The binder, an antibody Fv, covered a stretch of β-sheet on a bacterial protein containing a type IV Mrr restriction endonuclease domain. The surface combined aliphatic and aromatic side chains with positively charged lysines and arginines.

Target sequence: MSQYRKGYLFEKKTHSGVNEIISKFPELKSYGIESRGSKGAADIVFGIYNKKNKRRTWLGIQCKRGYVSMPEKKREVSAAMKNYGMVMFYCTPSKEKKTILEFYPDLEGWIKDWVKSLS

Starting antibody: VH: QVQLVQSGAEVKKPGSSVKVSCKASGYTFTDYDISWVRQAPGQGLEYLGIILVGPNVTNYNEKFKGRVTITADKSTSTAYMELSSLRSEDTAVYYCARLLFGEEGFFFSLDVWGQGTMVTVSS VL: DVVMTQSPLSLPVTLGQPASISCRSSQSLLKYSSFTALYWFQQRPGQSPRRLIYEVSNRASGVPDRFSGSGSGTDFTLKISRVEAEDVGVYYCMQGDHLPPTFGQGTKLEIK

Backbone model:
């Protein structure tokens, strides 16, 4: 299987995994779109909307099957709102079990805090 | 007050390109997205693509992959759709439409439409 | 692609009588467990499309209450309880659950 095909499948798995996490929060509406045909700040972009407080934001998901240094991840994540108008996450296979997705920062924890915030 | 105003009608030769503009007013341009939809004479509606204006991210209908390019200029609140390698079957009215997911719908809840731009492709 | 099939394609109606338009999807529109991205649009002669119904059954702002939407899964319906002269035009359903979003072929409503 080509590296292109492996990257495509990982992106699809990541999209489904993010939807599963978001589904744990019944107050949210969301839609994910894969960034095809654009020079991507992110591989997948999710719009999320909280029905209770009417807040919206954009989540950018970078899908990386290989190693990305922690300094690079921290740099890109901290700059993403200013540079791209979105909250950035990296998605990688877990070192312990490669069928499990890991997010930096912690996506579910971030969403939980965001849902509870008032503004 | 919320308006999408499109550029005027175009007549094009096969093999050329067309670029249609869609100027937004009456709202914060970066808070909404813009989709492009076309309608051939006497026929139905067909999705071309979308730009998520805030993050500047696009998605295209695979039918048009390689021929359609959608951009946005935040400084002028204007979206553009360019279709290349035109054929006679591309003769249609091209619409831009605004999208907000939220209280009044999920994704692709197209709430405000431009007036349409007729593009005629003939030899 | 999800195919949206409308019936009838031509709908002559007597003023004041009810009208019903069916829309069927080739795949279930239950991708998101709490909502279905199914929309109805009206296109009056010579005009741009106008949103009538969002998320199956909710009327858009400014749409008269004689318009109603219903359905689930693969089968959806737009009803007009009492047709008025201004209702002449073409009606489209559209799904946004699956990319690309796709429209039905349209139903032309005419006064007979």
């Amino acid at each position: 299987m080509s590296q292109y095909r492996k990257g495509y499948l990982f992106e699809k798995k990541t999209h489904s995994g993010v939807n599963e996490i978001i589904s744990k929060f019944p107050e949210l509406k969301s839609y994910g779109i894969e960034s095809r045909g654009s020079k991507g700040a992110a591989d997948i972009v999710f719009g999320i909307y909280n029905k209770k407080n009417k807040r919206r934001t954009w989540l950018g998901i970078q899908c990386k099957r290989g190693y990305v240094s922690m300094p690079e991840k921290k740099r890109e994540v901290s700059a993403a709102m200013k540079n791209y108008g979105m909250v950035m996450f990296y998605c990688t296979p877990s070192k312990e079990k490669k069928t499990i997705l890991e997010f930096y920062p912690d996506l579910e924890g971030w969403i939980k805090d965001w849902v509870k915030s008032l503004s | 007050q919320v308006q999408l105003v499109q550029s005027g009608a175009e007549v094009k030769k096969p093999g050329s390109s067309v670029k249609v503009s869609c100027k937004a007013s009456g709202y914060t341009f970066t808070d909404y997205d813009i989709s492009w939809v076309r309608q051939a004479p006497g026929q139905g509606l067909e999705y071309l693509g979308i730009i998520l204006v805030g993050p500047n991210v696009t998605n295209y209908n695979e039918k048009f992959k390689g021929r359609v390019t959608i951009t946005a200029d935040k400084s002028t609140s204007t979206a553009y759709m360019e279709l290349s390698s035109l054929r006679s079957e591309d003769t249609a009215v091209y619409y831009c439409a605004r999208l907000l997911f939220g209280e009044e719908g999920f994704f692709f809840s197209l709430d405000v439409w431009g007036q349409g731009t007729m593009v005629t492709v003939s030899s | 692609d999800v195919v949206m099939t409308q019936s009838p394609l031509s709908l002559p109606v007597t003023l004041g009588q009810p009208a019903s338009i069916s829309c069927r999807s080739s795949q279930s529109l239950l991708k998101y467990s709490s909502f279905t991205a199914l929309y109805w649009f009206q296109q009056r002669p010579g005009q741009s499309p106008r949103r009538l119904i969002y998320e199956v059954s909710n009327r858009a702002s400014g749409v008269p209450d004689r318009f109603s939407g219903s359905g689930s899964g693969t089968d959806f319906t737009l009803k007009i309880s009492r047709v008025e002269a201004e209702d002449v035009g073409v009606y489209y359903c559209m799904q946004g659950d699956h990319l690309p979003p796709t429209f039905g072929q349209g139903t032309k409503l005419e006064i007979k």

Residues were numbered sequentially along each chain. At the start, heavy-chain CDR-H2 lay over the target's I33, V45 and W58, CDR-H3 reached its Y31 and Y49, and the light chain met its K29 and I33. Structures and outcomes alike were computed rather than measured, with each change in binding reflecting how a structure prediction model rated that variant's interface. Each candidate was compared with the reference, the best design up to that point.

## Candidate 1

Heavy-chain I to L at position 50 was paired with light-chain E to H at position 55. The isoleucine had grazed target I33, and the glutamate had formed a salt bridge with target K29. Predicted binding was sharply reduced, and the starting design remained the reference. No reliable complex emerged. Removing the charge opposite K29 was a plausible cause, although neither swap was tested alone.

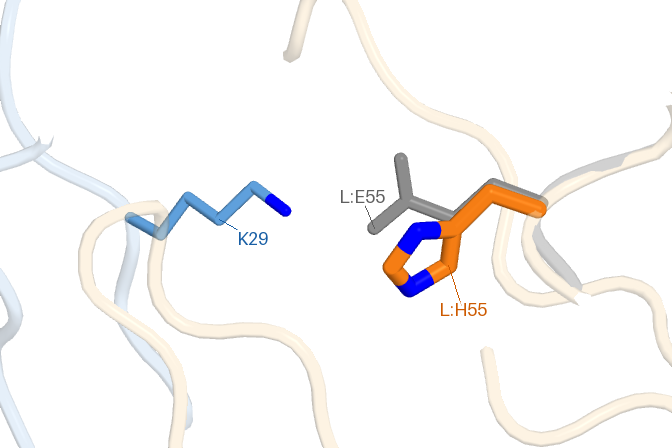
Light-chain E to H at position 55 beside target K29, overlaid on the earlier pose, with the old side chain gray, the new one orange and the target blue. These views use one predicted model apiece and draw its polar contacts as dashes; some don't hold up in repeat predictions, and the text doesn't count them.

## Candidate 2

The heavy chain received L to N at position 52 and F to S at position 108. L52 had rested against target I33, V45 and W58, whereas F108 had no persistent target contact. The pair was dropped after a large predicted loss. The antibody could not be placed with confidence, perhaps because a polar amide suited that hydrophobic patch poorly, or because F108 had supported its own loop.

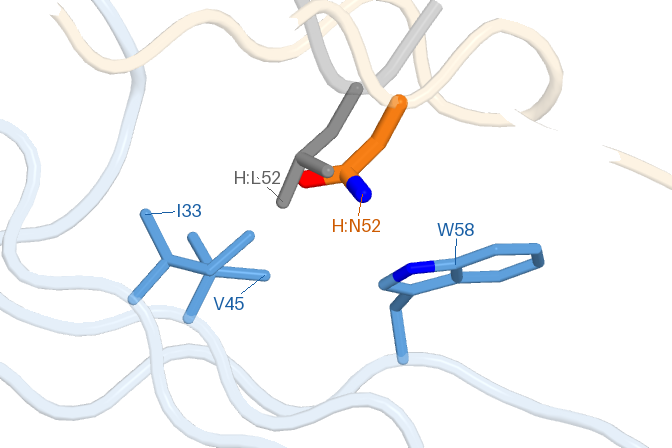
Heavy-chain L to N at position 52, with target I33, V45 and W58.

## Candidate 3

Two heavy-chain swaps were combined, N to F at position 59 and F to Y at position 106. N59 had touched target I33 and hydrogen-bonded to the E34 backbone, while F106 had lain along target K29, S30 and Y31. Predicted binding was reduced, so the reference stood. Y106 added hydrogen bonds to the S30 and Y31 backbone, but F59 lost the bond to E34, and packing thinned elsewhere. Those losses may have outweighed the new bonds.

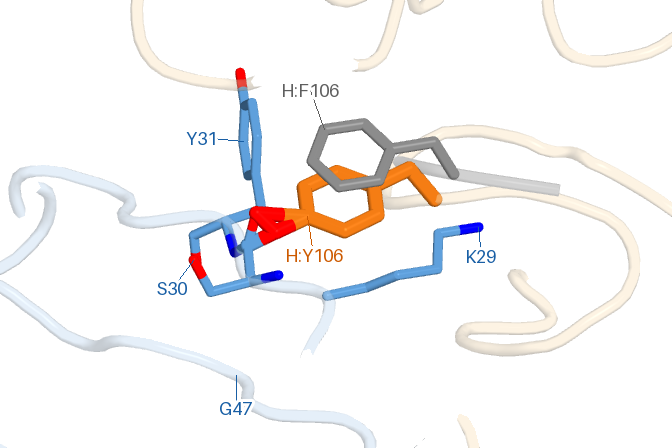
Heavy-chain F to Y at position 106, with target K29, S30, Y31 and G47.

## Candidate 4

A single swap, heavy-chain D to N at position 33, altered a CDR-H1 residue that leaned on target W58. Predicted binding improved, and this became the reference. N33 kept that contact. Heavy-chain F101 gained a backbone hydrogen bond to target R56 as D31 lost one, and heavy-chain E103 gained hydrogen bonds to target K29 and Y49. A neutral amide was probably easier to bury beside tryptophan than a carboxylate.

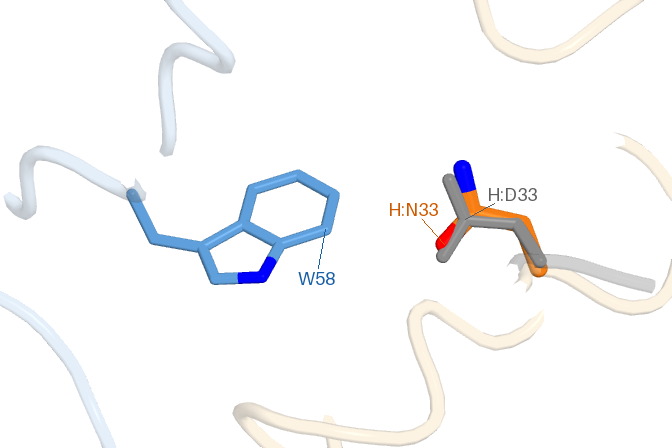
Heavy-chain D to N at position 33, beside target W58.

## Candidate 5

In CDR-H3, heavy-chain G to V at position 102 replaced a glycine whose backbone had hydrogen-bonded to target K29. A predicted loss followed, and glycine stayed. Valine only brushed target Y49 and R56, and the backbone bonds from both this position and neighboring E103 to K29 disappeared. The branched side chain may have disfavored a loop shape that glycine allowed.

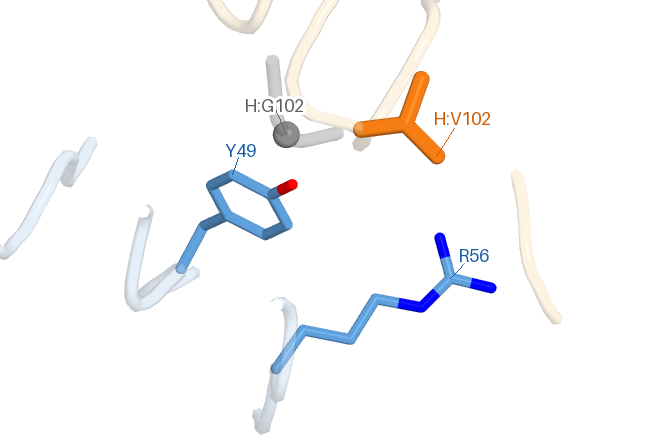
Heavy-chain G to V at position 102, near target Y49 and R56.

## Candidate 6

This candidate carried heavy-chain N to H at position 59 and F to V at position 107. N59 had engaged target I33 and the E34 backbone, and F107 had spanned target Y31, I33 and W58. Predicted binding fell, and neither swap was kept. Histidine retained I33 without the hydrogen bond, while valine reached only Y31. Either the missing bond or the smaller hydrophobic footprint could have been responsible.

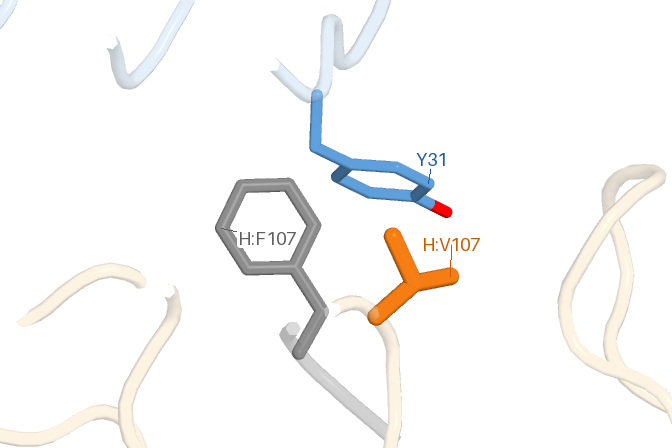
Heavy-chain F to V at position 107 beside target Y31, with the old binder overlaid on the new pose.

## Candidate 7

Heavy-chain G to F at position 102 put an aromatic ring where glycine had bonded to target K29. The reference held, as predicted binding was reduced. The ring settled against target Y49 and R56, but the K29 bond vanished, along with hydrogen bonds from heavy-chain F101 and E103. Extra packing apparently could not repay the disturbance to the loop.

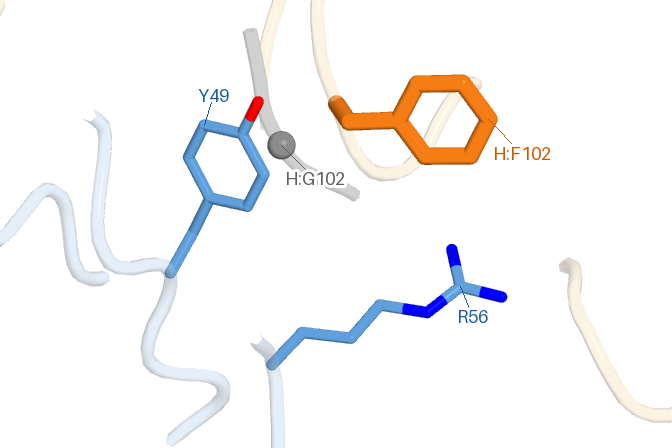
Heavy-chain G to F at position 102, with target Y49 and R56.

## Candidate 8

Heavy-chain G to M at position 102 came with light-chain Y to S at position 32. The glycine had bonded to target K29, and the CDR-L1 tyrosine had rested on target Y31. Together they gave a predicted loss and were set aside. Methionine met target R56, while serine merely skimmed target N19 and S23. Losing the aromatic contact may have mattered, but methionine also lacked the K29 backbone bond, just as valine and phenylalanine had.

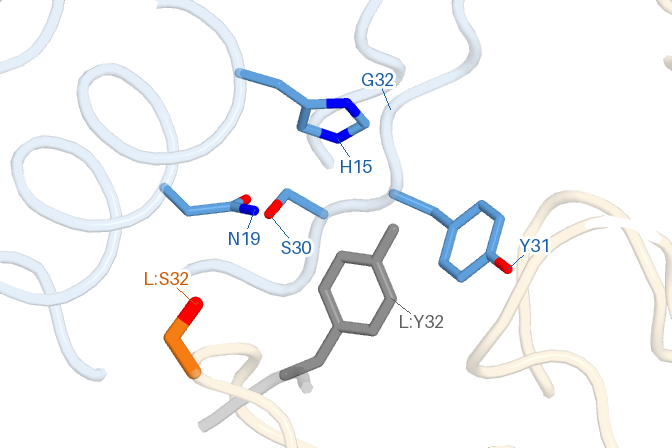
Light-chain Y to S at position 32, with target H15, N19, S30, Y31 and G32.

## Candidate 9

The swaps were heavy-chain F to P at position 106 and light-chain S to D at position 34. F106 had covered target K29, S30, Y31, G47 and Y49, whereas S34 had lightly touched target L28 and K29. Predicted binding declined, leaving the reference in place. Proline kept only Y31, and aspartate formed a salt bridge with target K51. Losing the ring's broad coverage probably cost more than the charge pair supplied.

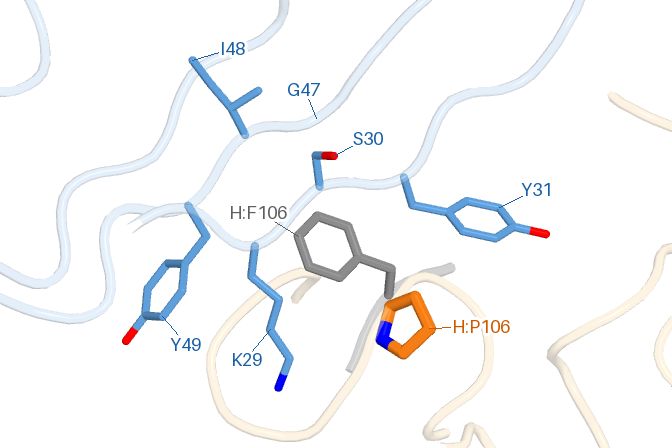
Heavy-chain F to P at position 106, with target K29 to Y31 and G47 to Y49.

## Candidate 10

The heavy chain took L to D at position 52 and E to V at position 103. L52 had sat on target I33, V45 and W58, and E103 had hydrogen-bonded to target K29 and Y49. The predicted loss was large, and both were discarded. With no dependable pose, the reason remained conjecture: aspartate would have brought charge to a hydrophobic patch, and valine would have removed a polar partner for Y49.

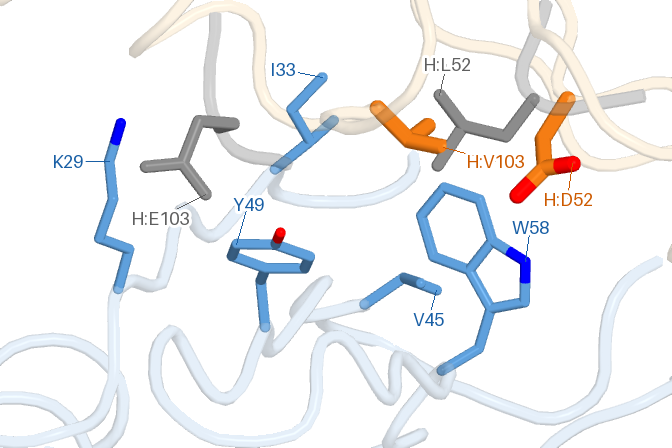
Heavy-chain L to D at position 52 and E to V at position 103, overlaid on the earlier pose, with target K29, I33, V45, Y49 and W58.

## Candidate 11

Heavy-chain L to P at position 100 accompanied light-chain S to D at position 34. The CDR-H3 leucine had contacted target R56, and the serine had grazed target L28 and K29. A predicted gain made this the reference. Proline had no lasting target contact, but aspartate lay against K29 and hydrogen-bonded to the target's S30 backbone. Light-chain Y32 gained a bond to the target's G32 backbone, and heavy-chain D31 formed a salt bridge with R56. Better seating of CDR-L1 and a stiffer CDR-H3 could each have contributed.

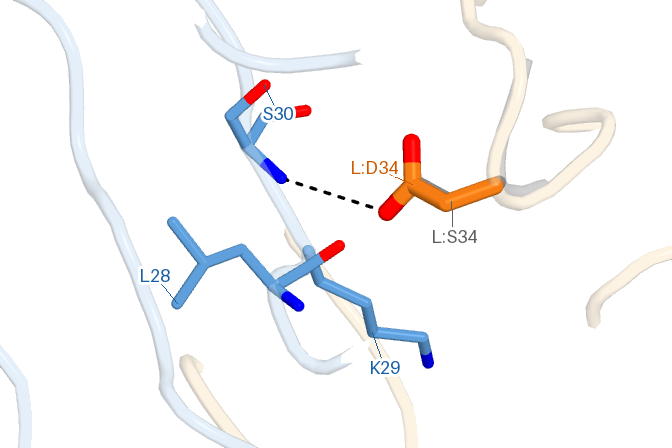
Light-chain S to D at position 34, beside target L28, K29 and S30.

## Candidate 12

Heavy-chain N to L at position 33 was joined by V to S at position 57 in CDR-H2. N33 had touched target W58, and V57 had rested on target S35 and V45. Predicted binding was reduced, and neither was adopted. Leucine still met W58, but serine made only glancing contacts, and packing on target N19, S30 and M86 was lost elsewhere. Poorer coverage of V45 was one possible reason.

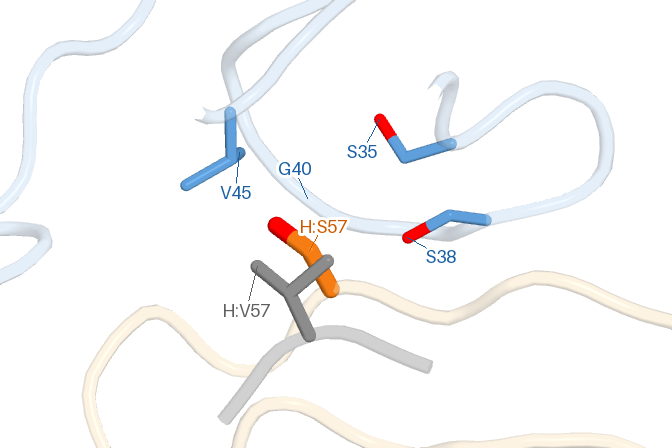
Heavy-chain V to S at position 57, with target S35, S38, G40 and V45.

## Candidate 13

Here heavy-chain N to G at position 56 was combined with light-chain F to Y at position 35. N56 had no consistent target partner, while F35 had leaned on target K29. Predicted binding was essentially unchanged, and the reference was retained. Glycine likewise made no regular contact. Tyrosine kept K29 and added a hydrogen bond to the target's S30 backbone, which may only have replaced a bond to water.

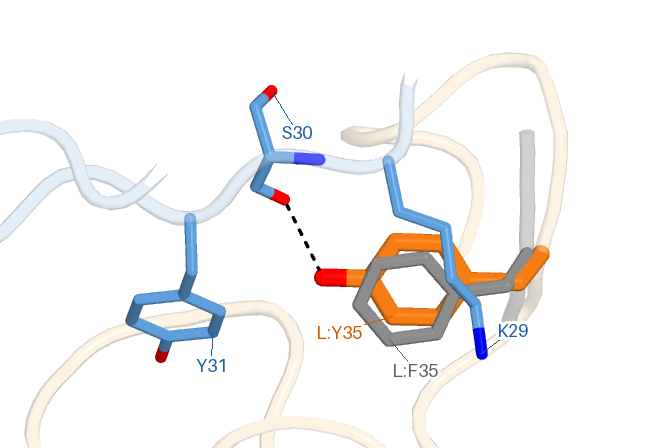
Light-chain F to Y at position 35, near target K29, S30 and Y31.

## Candidate 14

Both CDR3 loops changed, through heavy-chain L to M at position 110 and light-chain G to A at position 96. L110 had no stable target contact, and the G96 backbone had hydrogen-bonded to target Y31. Predicted binding improved, and both swaps entered the reference. Alanine kept the bond and methionine gained no target partner, so the contacts did not explain the result. Packing within the antibody may have changed.

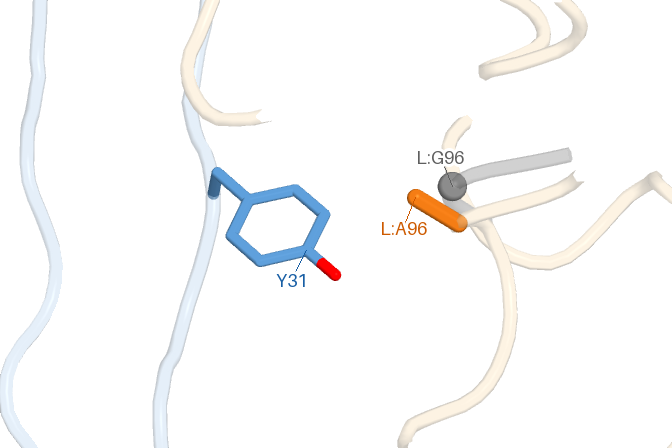
Light-chain G to A at position 96, beside target Y31.

## Candidate 15

Heavy-chain L to I at position 52 was tried with light-chain L to P at position 99. Both leucines had touched target I33, with L52 also covering V45 and W58. The outcome was a predicted loss, and both leucines stayed. Isoleucine preserved the same partners, but proline left I33 and only brushed target Y31. CDR-L1 also lost contacts with target H15 and G32, suggesting a disturbed light chain, although a cost from isoleucine could not be excluded.

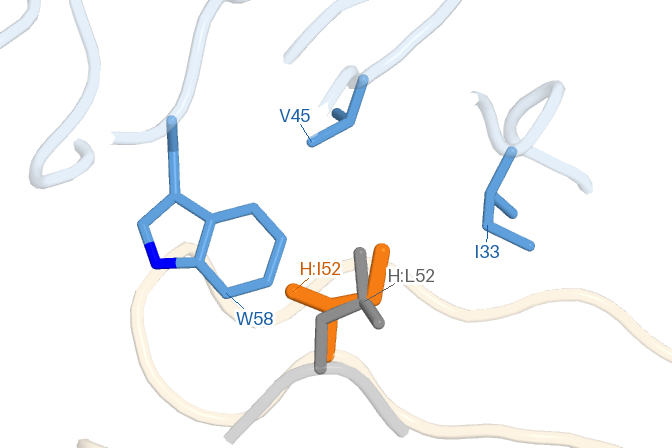
Heavy-chain L to I at position 52, with target I33, V45 and W58.

## The design and its target

The best design was candidate 14, with predicted binding greatly improved over the start. It carried heavy-chain N33, P100 and M110 together with light-chain D34 and A96.

Final antibody: VH: QVQLVQSGAEVKKPGSSVKVSCKASGYTFTDYNISWVRQAPGQGLEYLGIILVGPNVTNYNEKFKGRVTITADKSTSTAYMELSSLRSEDTAVYYCARLPFGEEGFFFSMDVWGQGTMVTVSS VL: DVVMTQSPLSLPVTLGQPASISCRSSQSLLKYSDFTALYWFQQRPGQSPRRLIYEVSNRASGVPDRFSGSGSGTDFTLKISRVEAEDVGVYYCMQADHLPPTFGQGTKLEIK

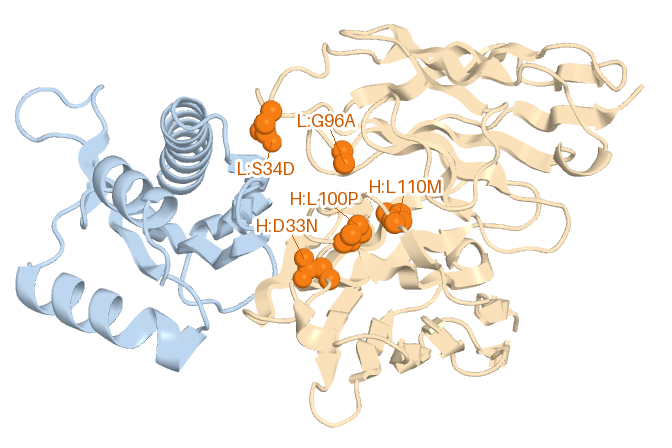
The whole final complex, with the target pale blue, the binder pale orange and the side chains that differ from the start as orange spheres.

The predictions favored hydrophobic coverage of the target's Y31, I33, V45 and W58. Aliphatic heavy-chain L52 and V57 and light-chain L99 supplied it alongside the rings of heavy-chain F101, F106 and F107, and neutral asparagine was preferred to aspartate at heavy-chain position 33. Around this core, the favored design bonded to the target's backbone through heavy-chain N59 and light-chain Y32 and D34. Acidic heavy-chain D31, E62 and E103 and light-chain E55 paired with target R56, R36, K54 and K29, respectively.

The clearest thing to avoid in the predictions was bulk in place of heavy-chain G102. Paired swaps argued, with less certainty about each member, against polar residues at heavy-chain positions 52 and 57, removal of interface rings, proline at light-chain position 99, and loss of the polar links from heavy-chain N59 or light-chain E55. Overall, the predictions favored adding polar contacts at the rim while keeping the hydrophobic core covered.